# Mutating a nanobody against a helical UPF0147 protein

The site on UPF0147 protein QT00_C0002G0402 posed a problem of mixed chemistry. Its helices presented a tryptophan and other hydrophobic side chains among small polar groups and charges of both signs, so a binder had to cover greasy surface without stranding hydrogen-bonding partners.

Target sequence: MCMQLVNNMEMDEINRLLDEINEDRTVPRNIRNLVQEAKNNLNGKQELPVRINSAISILDEVSNDSNIPIYSRTQIWNIVSMLEVMNERAKV

Starting nanobody: EVQLVESGGGLVQAGGSLRLSCAASGSTSGIEIMGWYRQAPGKQRVVVASISDEGVIWYSNSVKGRFTISRDNAKNTVYLQMNSLKPEDTAVYYCWLRIKGRGNYWGQGTQVTVSS

Here is the predicted structure of the unmutated complex.
């Protein structure tokens, strides 16, 4: 069986959503830098659960930042929930 | 102790409409966002539409302009009005919510099938 869970297709969608935040100039630079760090961790070389949990940790912190625009916070919550779905499939 | 009950799925011809409902009950304090995911065969569940506790509405590009999400806060119920349905909208639709510090909760899913 293919050891990946169609990760490229699912990961491509999540990466696209992260890029939308990174390209949004209404989002403060420090927040965009954290989102980029989360993206870098997600696409790194560690085991998939480690990559997913590392990204979720950063994004959860971002969602609590008082300077994040409320639309971007909603995007972050959508992204975190998608990552948690991917993480649940990896645990099986 | 969070329960989500979906209704409204079914079979419909392309161009038609369906309205999905989802009632949330139980320990629902602290909801950050509610909405709908869908899962087509062989694909990951993806968010289709969401509405935050601050009233911010988000749609995926694939449904924007055709789907409308709404919420009745008194009933803890979220709705998805699906118009101009296409065969590619065929999926199991899951009601979903996220509670701060606790993560995601899901309904059992309702099948939507759009025939050409």
């Amino acid at each position: 069986m293919c050891m990946q869970l169609v990760n490229n297709m699912e990961m491509d969608e999540i990466n696209r959503l992260l890029d939308e935040i990174n390209e949004d100039r209404t989002v403060p630079r420090n927040i965009r830098n954290l989102v980029q760090e989360a993206k870098n961790n997600l696409n790194g070389k560690q085991e998939l659960p480690v990559r997913i949990n590392s990204a979720i940790s950063i994004l959860d912190e971002v969602s609590n930042d008082s300077n994040i625009p409320i639309y971007s916070r909603t995007q972050i919550w959508n992204i975190v929930s998608m990552l948690e779905v991917m993480n649940e499939r990896a645990k099986v | 102790e969070v329960q989500l009950v979906e209704s409204g799925g079914g079979l419909v011809q392309a161009g038609g409409s369906l309205r999905l409902s989802c009632a949330a009950s139980g320990s629902t304090s602290g909801i950050e966002i509610m909405g709908w995911y869908r899962q087509a065969p062989g694909k990951q569940r993806v968010v289709v539409a969401s509405i935050s506790d601050e009233g911010v509405i988000w749609y995926s590009n694939s449904v924007k302009g055709r789907f409308t999400i709404s919420r009745d806060n008194a009933k803890n119920t979220v709705y998805l009005q699906m118009n101009s349905l296409k065969p590619e909208d065929t999926a199991v639709y899951y009601c979903w919510l996220r509670i701060k510090g606790r993560g995601n909760y899901w309904g059992q899913g309702t099948q939507v099938t759009v025939s050409s």

All structures were computer models, and binding effects were predicted from them rather than measured. Numbering ran sequentially along each chain, without an antibody scheme. Every mutation was made in the binder and judged against the incumbent, the best design so far.

## Arginine 98 to asparagine

Arg98, in CDR3, lay against target Trp77 and formed a salt bridge with target Glu84. The asparagine mutant was predicted to bind more weakly than the incumbent. No reliable pose emerged; a short, neutral amide probably could not replace arginine's reach and charge.

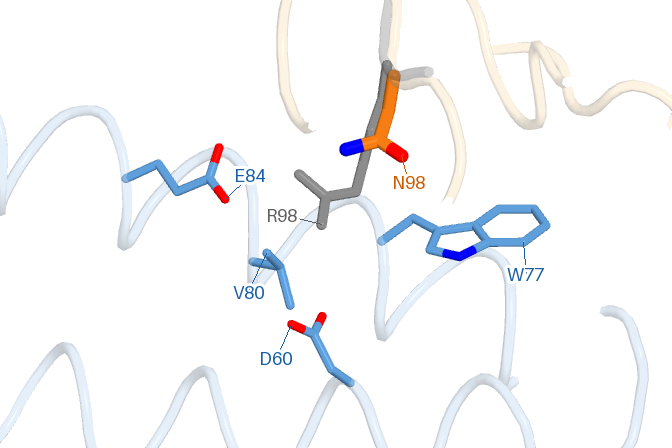
Arginine 98 to asparagine near target Asp60, Trp77, Val80 and Glu84, with the old side chain gray, the new one orange and target residues blue. Only one of the repeated predictions is pictured each time, with dashes for its possible hydrogen bonds; some don't hold up in repeat predictions, and the text doesn't count them.

## Isoleucine 33 to phenylalanine

Ile33, in CDR1, also rested on target Trp77. I read phenylalanine here as a predicted loss for binding. The ring reached target Thr74, Trp77 and Asn78, but binder Tyr37 lost its hydrogen bond to the target's Met82 backbone. The extra bulk may have shifted the fit.

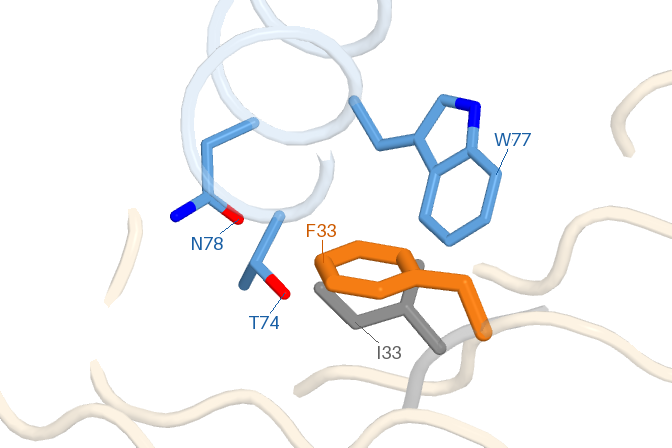
Isoleucine 33 to phenylalanine near target Thr74, Trp77 and Asn78.

## Arginine 98 to asparagine, glycine 103 to serine

Arg98 contacted target Trp77 and Glu84, while Gly103 had no steady partner. The pair was classed as strongly affinity-lowering in the prediction, and gave no dependable pose. It fared worse than Asn98 alone, perhaps because CDR3 needed glycine's flexibility.

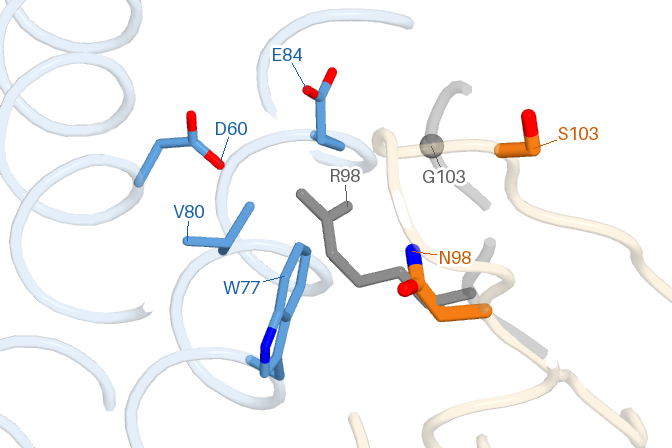
Arginine 98 to asparagine and glycine 103 to serine, with target Asp60, Trp77, Val80 and Glu84.

## Asparagine 104 to aspartate

Asn104, in CDR3, hydrogen-bonded to target Glu84. The aspartate mutant looked like a wash in the model. It bonded to target Ser81, which binder Tyr37 stopped doing, and put negative charge near Glu84. These effects may have cancelled.

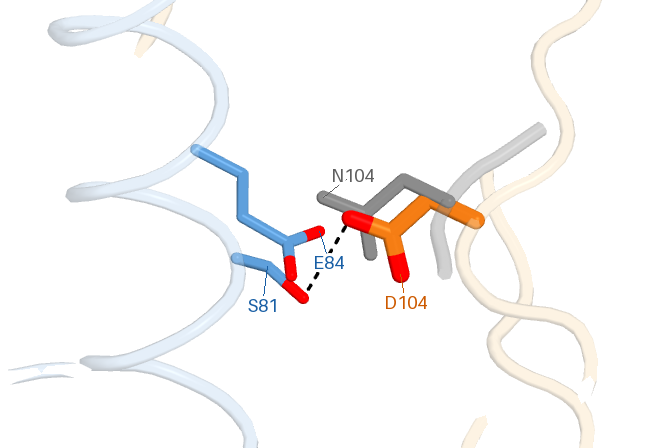
Asparagine 104 to aspartate near target Ser81 and Glu84.

## Glutamate 54 to tyrosine

Glu54, in CDR2, touched target Ile70 and paired with target Arg73. With tyrosine, the binder was predicted to bind more strongly and became the incumbent. Tyr54 packed against target Ile70, Arg73 and Trp77 and hydrogen-bonded to Arg73, while binder Ser52 gained a bond to target Thr74. Broad packing with a polar link apparently outweighed the salt bridge.

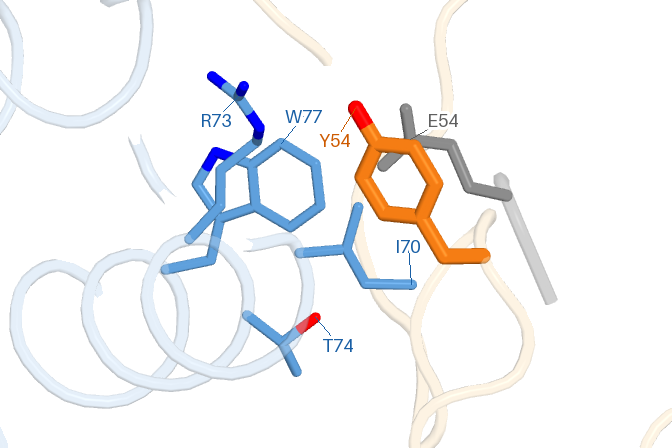
Glutamate 54 to tyrosine among target Ile70, Arg73, Thr74 and Trp77.

## Tryptophan 96 to phenylalanine

Trp96, in CDR3, leaned on target Ser81. To my eye, phenylalanine was a non-event for computed binding. The smaller ring only grazed Ser81, suggesting that this packing mattered little.

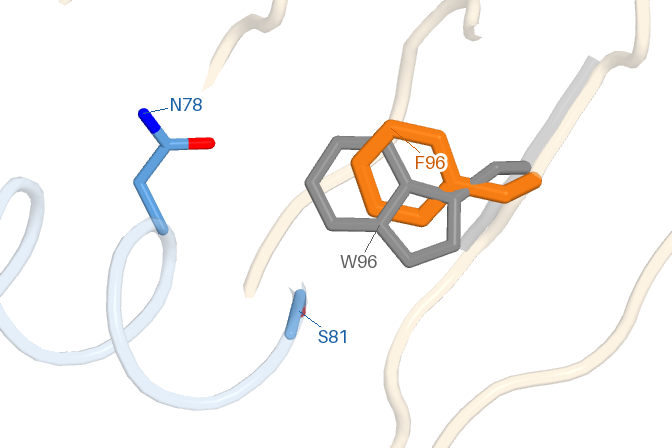
Tryptophan 96 to phenylalanine near target Asn78 and Ser81.

## Glutamate 32 to asparagine

Glu32, in CDR1, both packed against and hydrogen-bonded to target Trp77. The asparagine variant was predicted to be affinity-lowering. It kept the packing without the bond, and binder Tyr54 lost its bond to target Arg73. Asparagine was possibly too short.

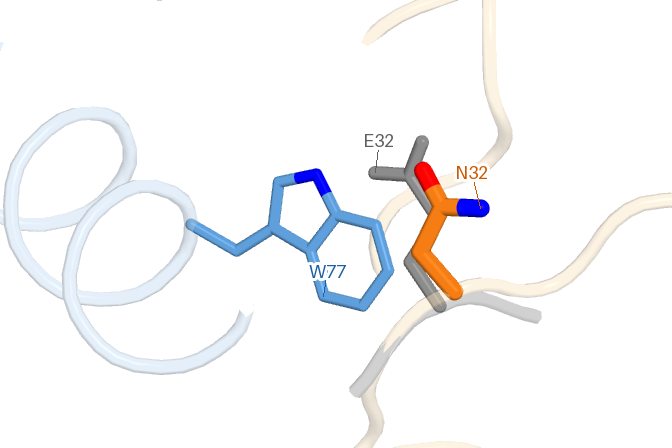
Glutamate 32 to asparagine beside target Trp77.

## Glutamate 32 to tyrosine, asparagine 104 to serine

The original residues hydrogen-bonded to target Trp77 and Glu84, respectively. This mutant looked like a large step backward in the prediction. It had no convincing pose, and the two mutations' effects could not be separated.

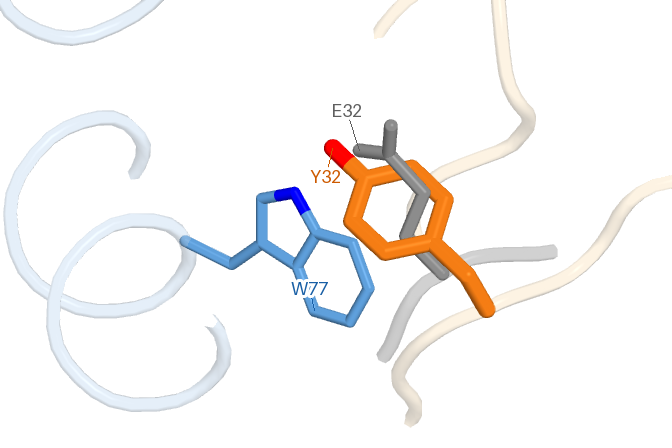
Glutamate 32 to tyrosine beside target Trp77, overlaid on the earlier design's pose.

## Serine 50 to glycine, tryptophan 96 to glutamate

Ser50, in CDR2, hydrogen-bonded to target Asn78, and Trp96 lay on target Ser81. This binder was expected to bind far more weakly than the incumbent. The model could not place it confidently; removing a hydroxyl or introducing a charge could each have contributed.

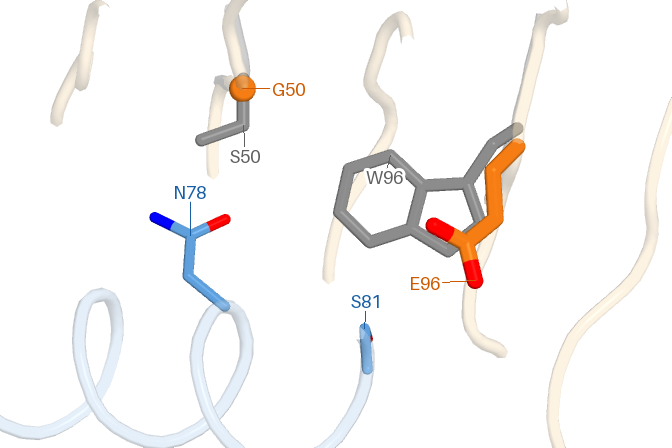
Serine 50 to glycine and tryptophan 96 to glutamate near target Asn78 and Ser81, overlaid on the earlier design's pose.

## Aspartate 53 to glutamate

Asp53, in CDR2, made no lasting target contact. As I saw it, glutamate was a gain for predicted binding, and it joined Tyr54 in the incumbent. One extra methylene apparently let it reach target Trp77 while keeping its charge. Binder Lys100 also gained a hydrogen bond to target Asn64.

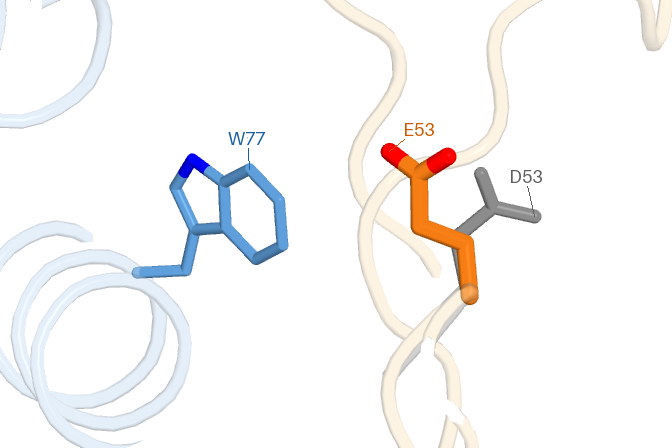
Aspartate 53 to glutamate beside target Trp77.

## Glutamate 32 to arginine

Glu32 still lay bonded against target Trp77. The charge reversal was computed to be affinity-preserving, so the incumbent stayed. Arg32 kept the packing and hydrogen-bonded to target Asn64, while binder Lys100 lost that partner, seemingly an even trade.

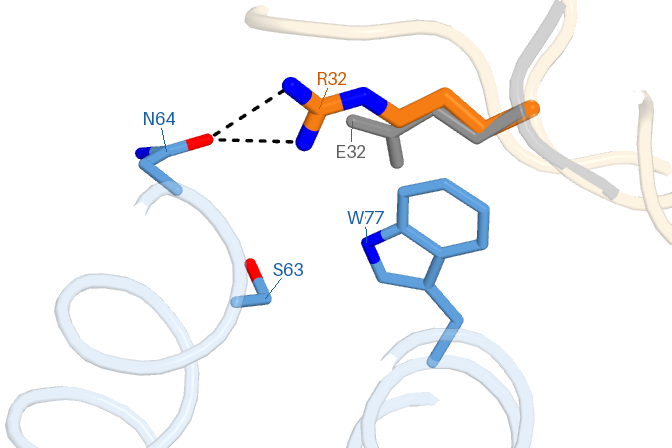
Glutamate 32 to arginine near target Ser63, Asn64 and Trp77.

## Glutamate 32 to phenylalanine

Glu32 offered target Trp77 both a carbon chain and a polar tip. The phenylalanine mutant looked like a major setback in the model. It packed on Trp77 without hydrogen bonding, while binder Tyr54 lost its bond to target Arg73 and binder Trp58 left target Gln75. Packing alone seemed insufficient here.

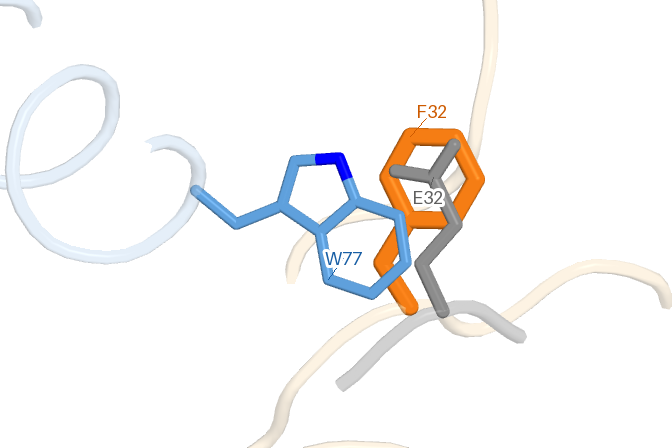
Glutamate 32 to phenylalanine beside target Trp77.

## Tyrosine 54 to valine

Tyr54 spanned target Ile70, Arg73 and Trp77. With valine, binding was predicted to be much weaker. Val54 reached only Ile70, and binder Ser52 and Glu53 lost hold of target Thr74 and Trp77, respectively. The ring had probably steadied the loop.

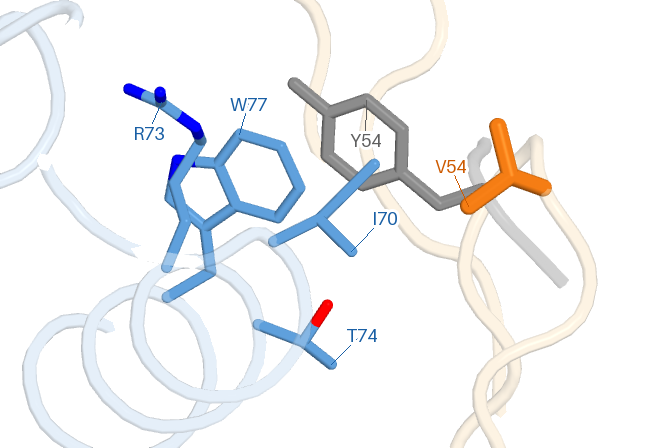
Tyrosine 54 to valine among target Ile70, Arg73, Thr74 and Trp77.

## Tyrosine 54 to methionine

Besides packing, Tyr54 hydrogen-bonded to target Arg73. I took methionine as a loss for modelled binding, though a milder one than valine. It kept the packing partners but not the bond, suggesting that both size and a polar group counted.

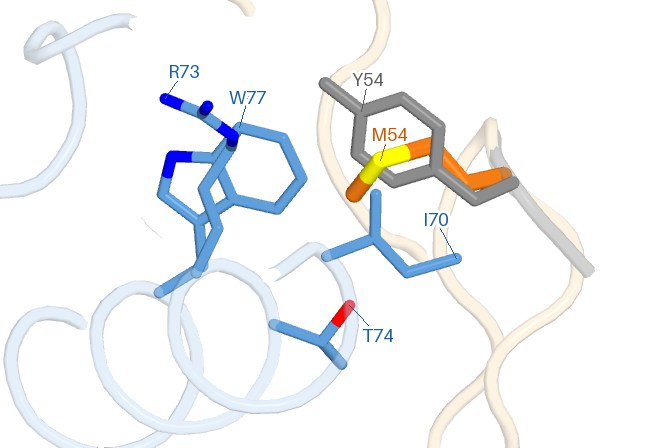
Tyrosine 54 to methionine among target Ile70, Arg73, Thr74 and Trp77.

## Serine 52 to isoleucine

Ser52, in CDR2, nestled against target Thr74 and Trp77, hydrogen-bonding to Thr74. Isoleucine was marked as sharply affinity-lowering by the prediction. No trustworthy pose was found; a branched hydrocarbon could not make the bond and probably crowded the space.

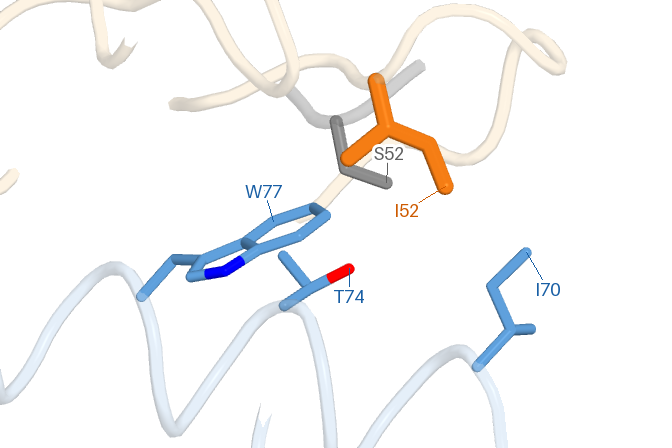
Serine 52 to isoleucine near target Ile70, Thr74 and Trp77.

## Serine 50 to aspartate, glutamate 53 to leucine

Ser50 bonded to target Asn78, and Glu53 rested on target Trp77. The double mutant looked like a step backward for predicted binding. Asp50 merely packed against Asn78, Leu53 scarcely met Trp77, and nearby contacts rearranged. Either weakened contact might have been responsible.

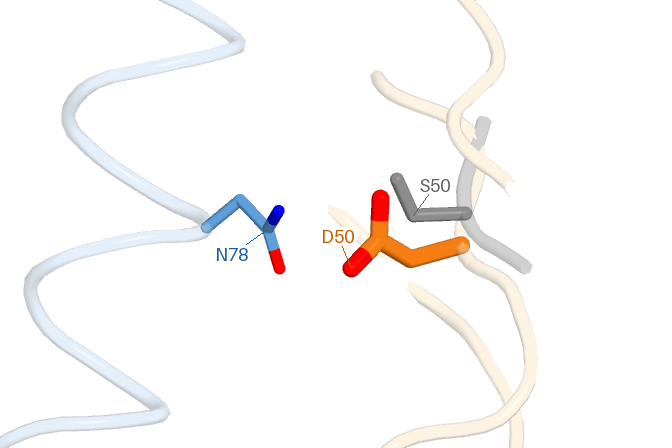
Serine 50 to aspartate beside target Asn78.

## Glutamate 32 to arginine, tryptophan 96 to threonine

Glu32 and Trp96 packed against and hydrogen-bonded to target Trp77 and Ser81, respectively. This binder was predicted to bind more strongly and became the incumbent.

Arg32 contacted target Trp77 and Asn64 and now formed a salt bridge with target Asp60. Thr96 made no steady contact, and binder Asn104 engaged target Ser81. Binder Tyr37 and Ser50 lost their hydrogen bonds to target Ser81 and Asn78. Since Arg32 alone had been neutral, the gain seemed to need Thr96, perhaps because removing bulk let the interface resettle. Thr96 was never tested alone.

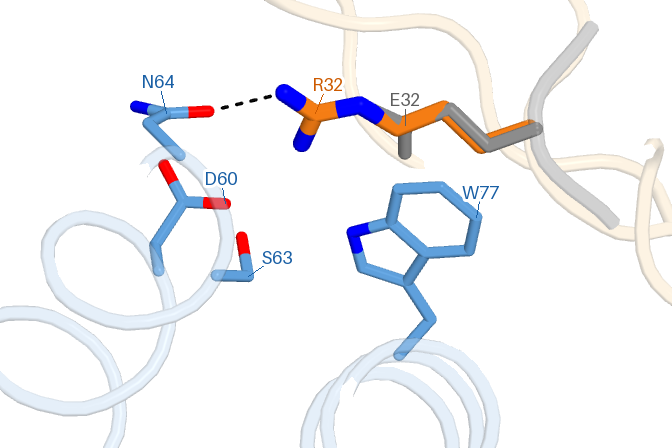
Glutamate 32 to arginine near target Asp60, Ser63, Asn64 and Trp77.

## Serine 52 to methionine

Ser52 still sat against target Thr74 and Trp77, bonded to the threonine. In my reading, methionine was a heavy loss for computed binding. Like isoleucine, it yielded no credible pose, so flexibility apparently could not substitute for a small hydroxyl.

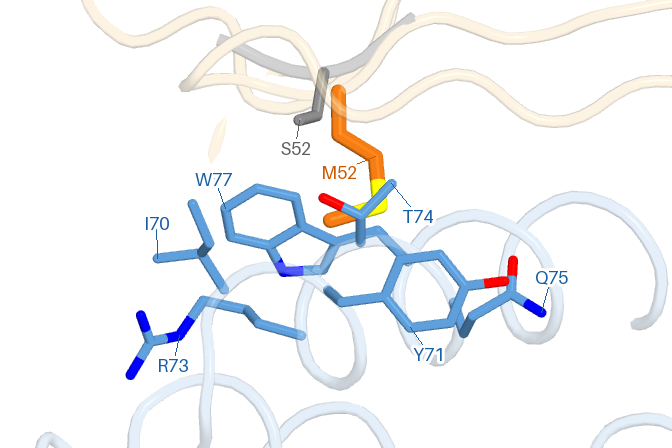
Serine 52 to methionine near target Ile70, Tyr71, Arg73, Thr74, Gln75 and Trp77, overlaid on the earlier design's pose.

## Arginine 32 to tryptophan

Arg32 linked target Asp60, Asn64 and Trp77. The tryptophan variant was predicted to be severely affinity-lowering, and its pose was uncertain. A rigid, uncharged ring could not keep the salt bridge, and no mutant with an aromatic here had fared well.

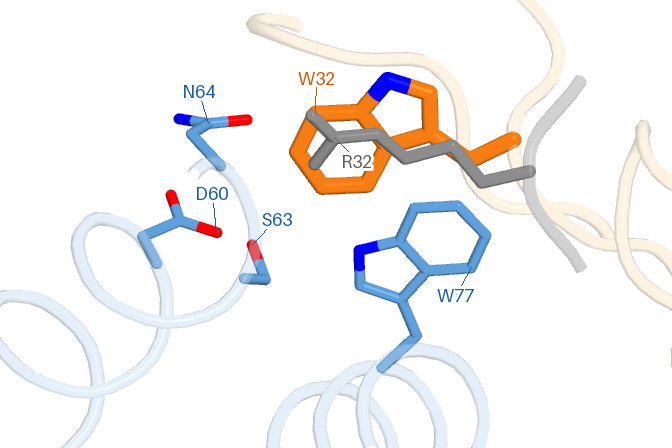
Arginine 32 to tryptophan near target Asp60, Ser63, Asn64 and Trp77.

## The resulting design

The best design carried Arg32, Glu53, Tyr54 and Thr96. It had a confidently modelled interface and was predicted to bind far better than the starting nanobody.

Final sequence: EVQLVESGGGLVQAGGSLRLSCAASGSTSGIRIMGWYRQAPGKQRVVVASISEYGVIWYSNSVKGRFTISRDNAKNTVYLQMNSLKPEDTAVYYCTLRIKGRGNYWGQGTQVTVSS

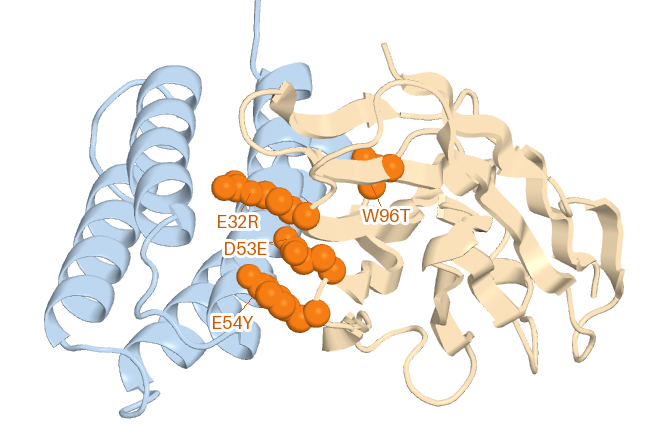
The final complex, with the target pale blue, the binder pale orange and side chains differing from the start as orange spheres.

## What this target wanted

The predictions favored surrounding target Trp77 with binder residues 32, 33, 52, 53 and 54. Position 32 suited a long, charged side chain, 33 isoleucine over phenylalanine, and 53 glutamate over aspartate. Position 52 called for a small hydroxyl facing target Thr74, and 54 for an aromatic ring able to hydrogen-bond to target Arg73.

The target's acidic Asp60 and Glu84 were best met by binder Arg98, helped at Asp60 by Arg32. Position 96 could be small, at least alongside Arg32. Binder Tyr37, Val47 and Trp106, never mutated, covered target Met82 and Val85.

The models disfavored aromatics or asparagine at 32, bulky hydrophobics at 52, aliphatic residues at 54 and asparagine at 98. Added hydrophobic surface paid off chiefly where a polar link came with it.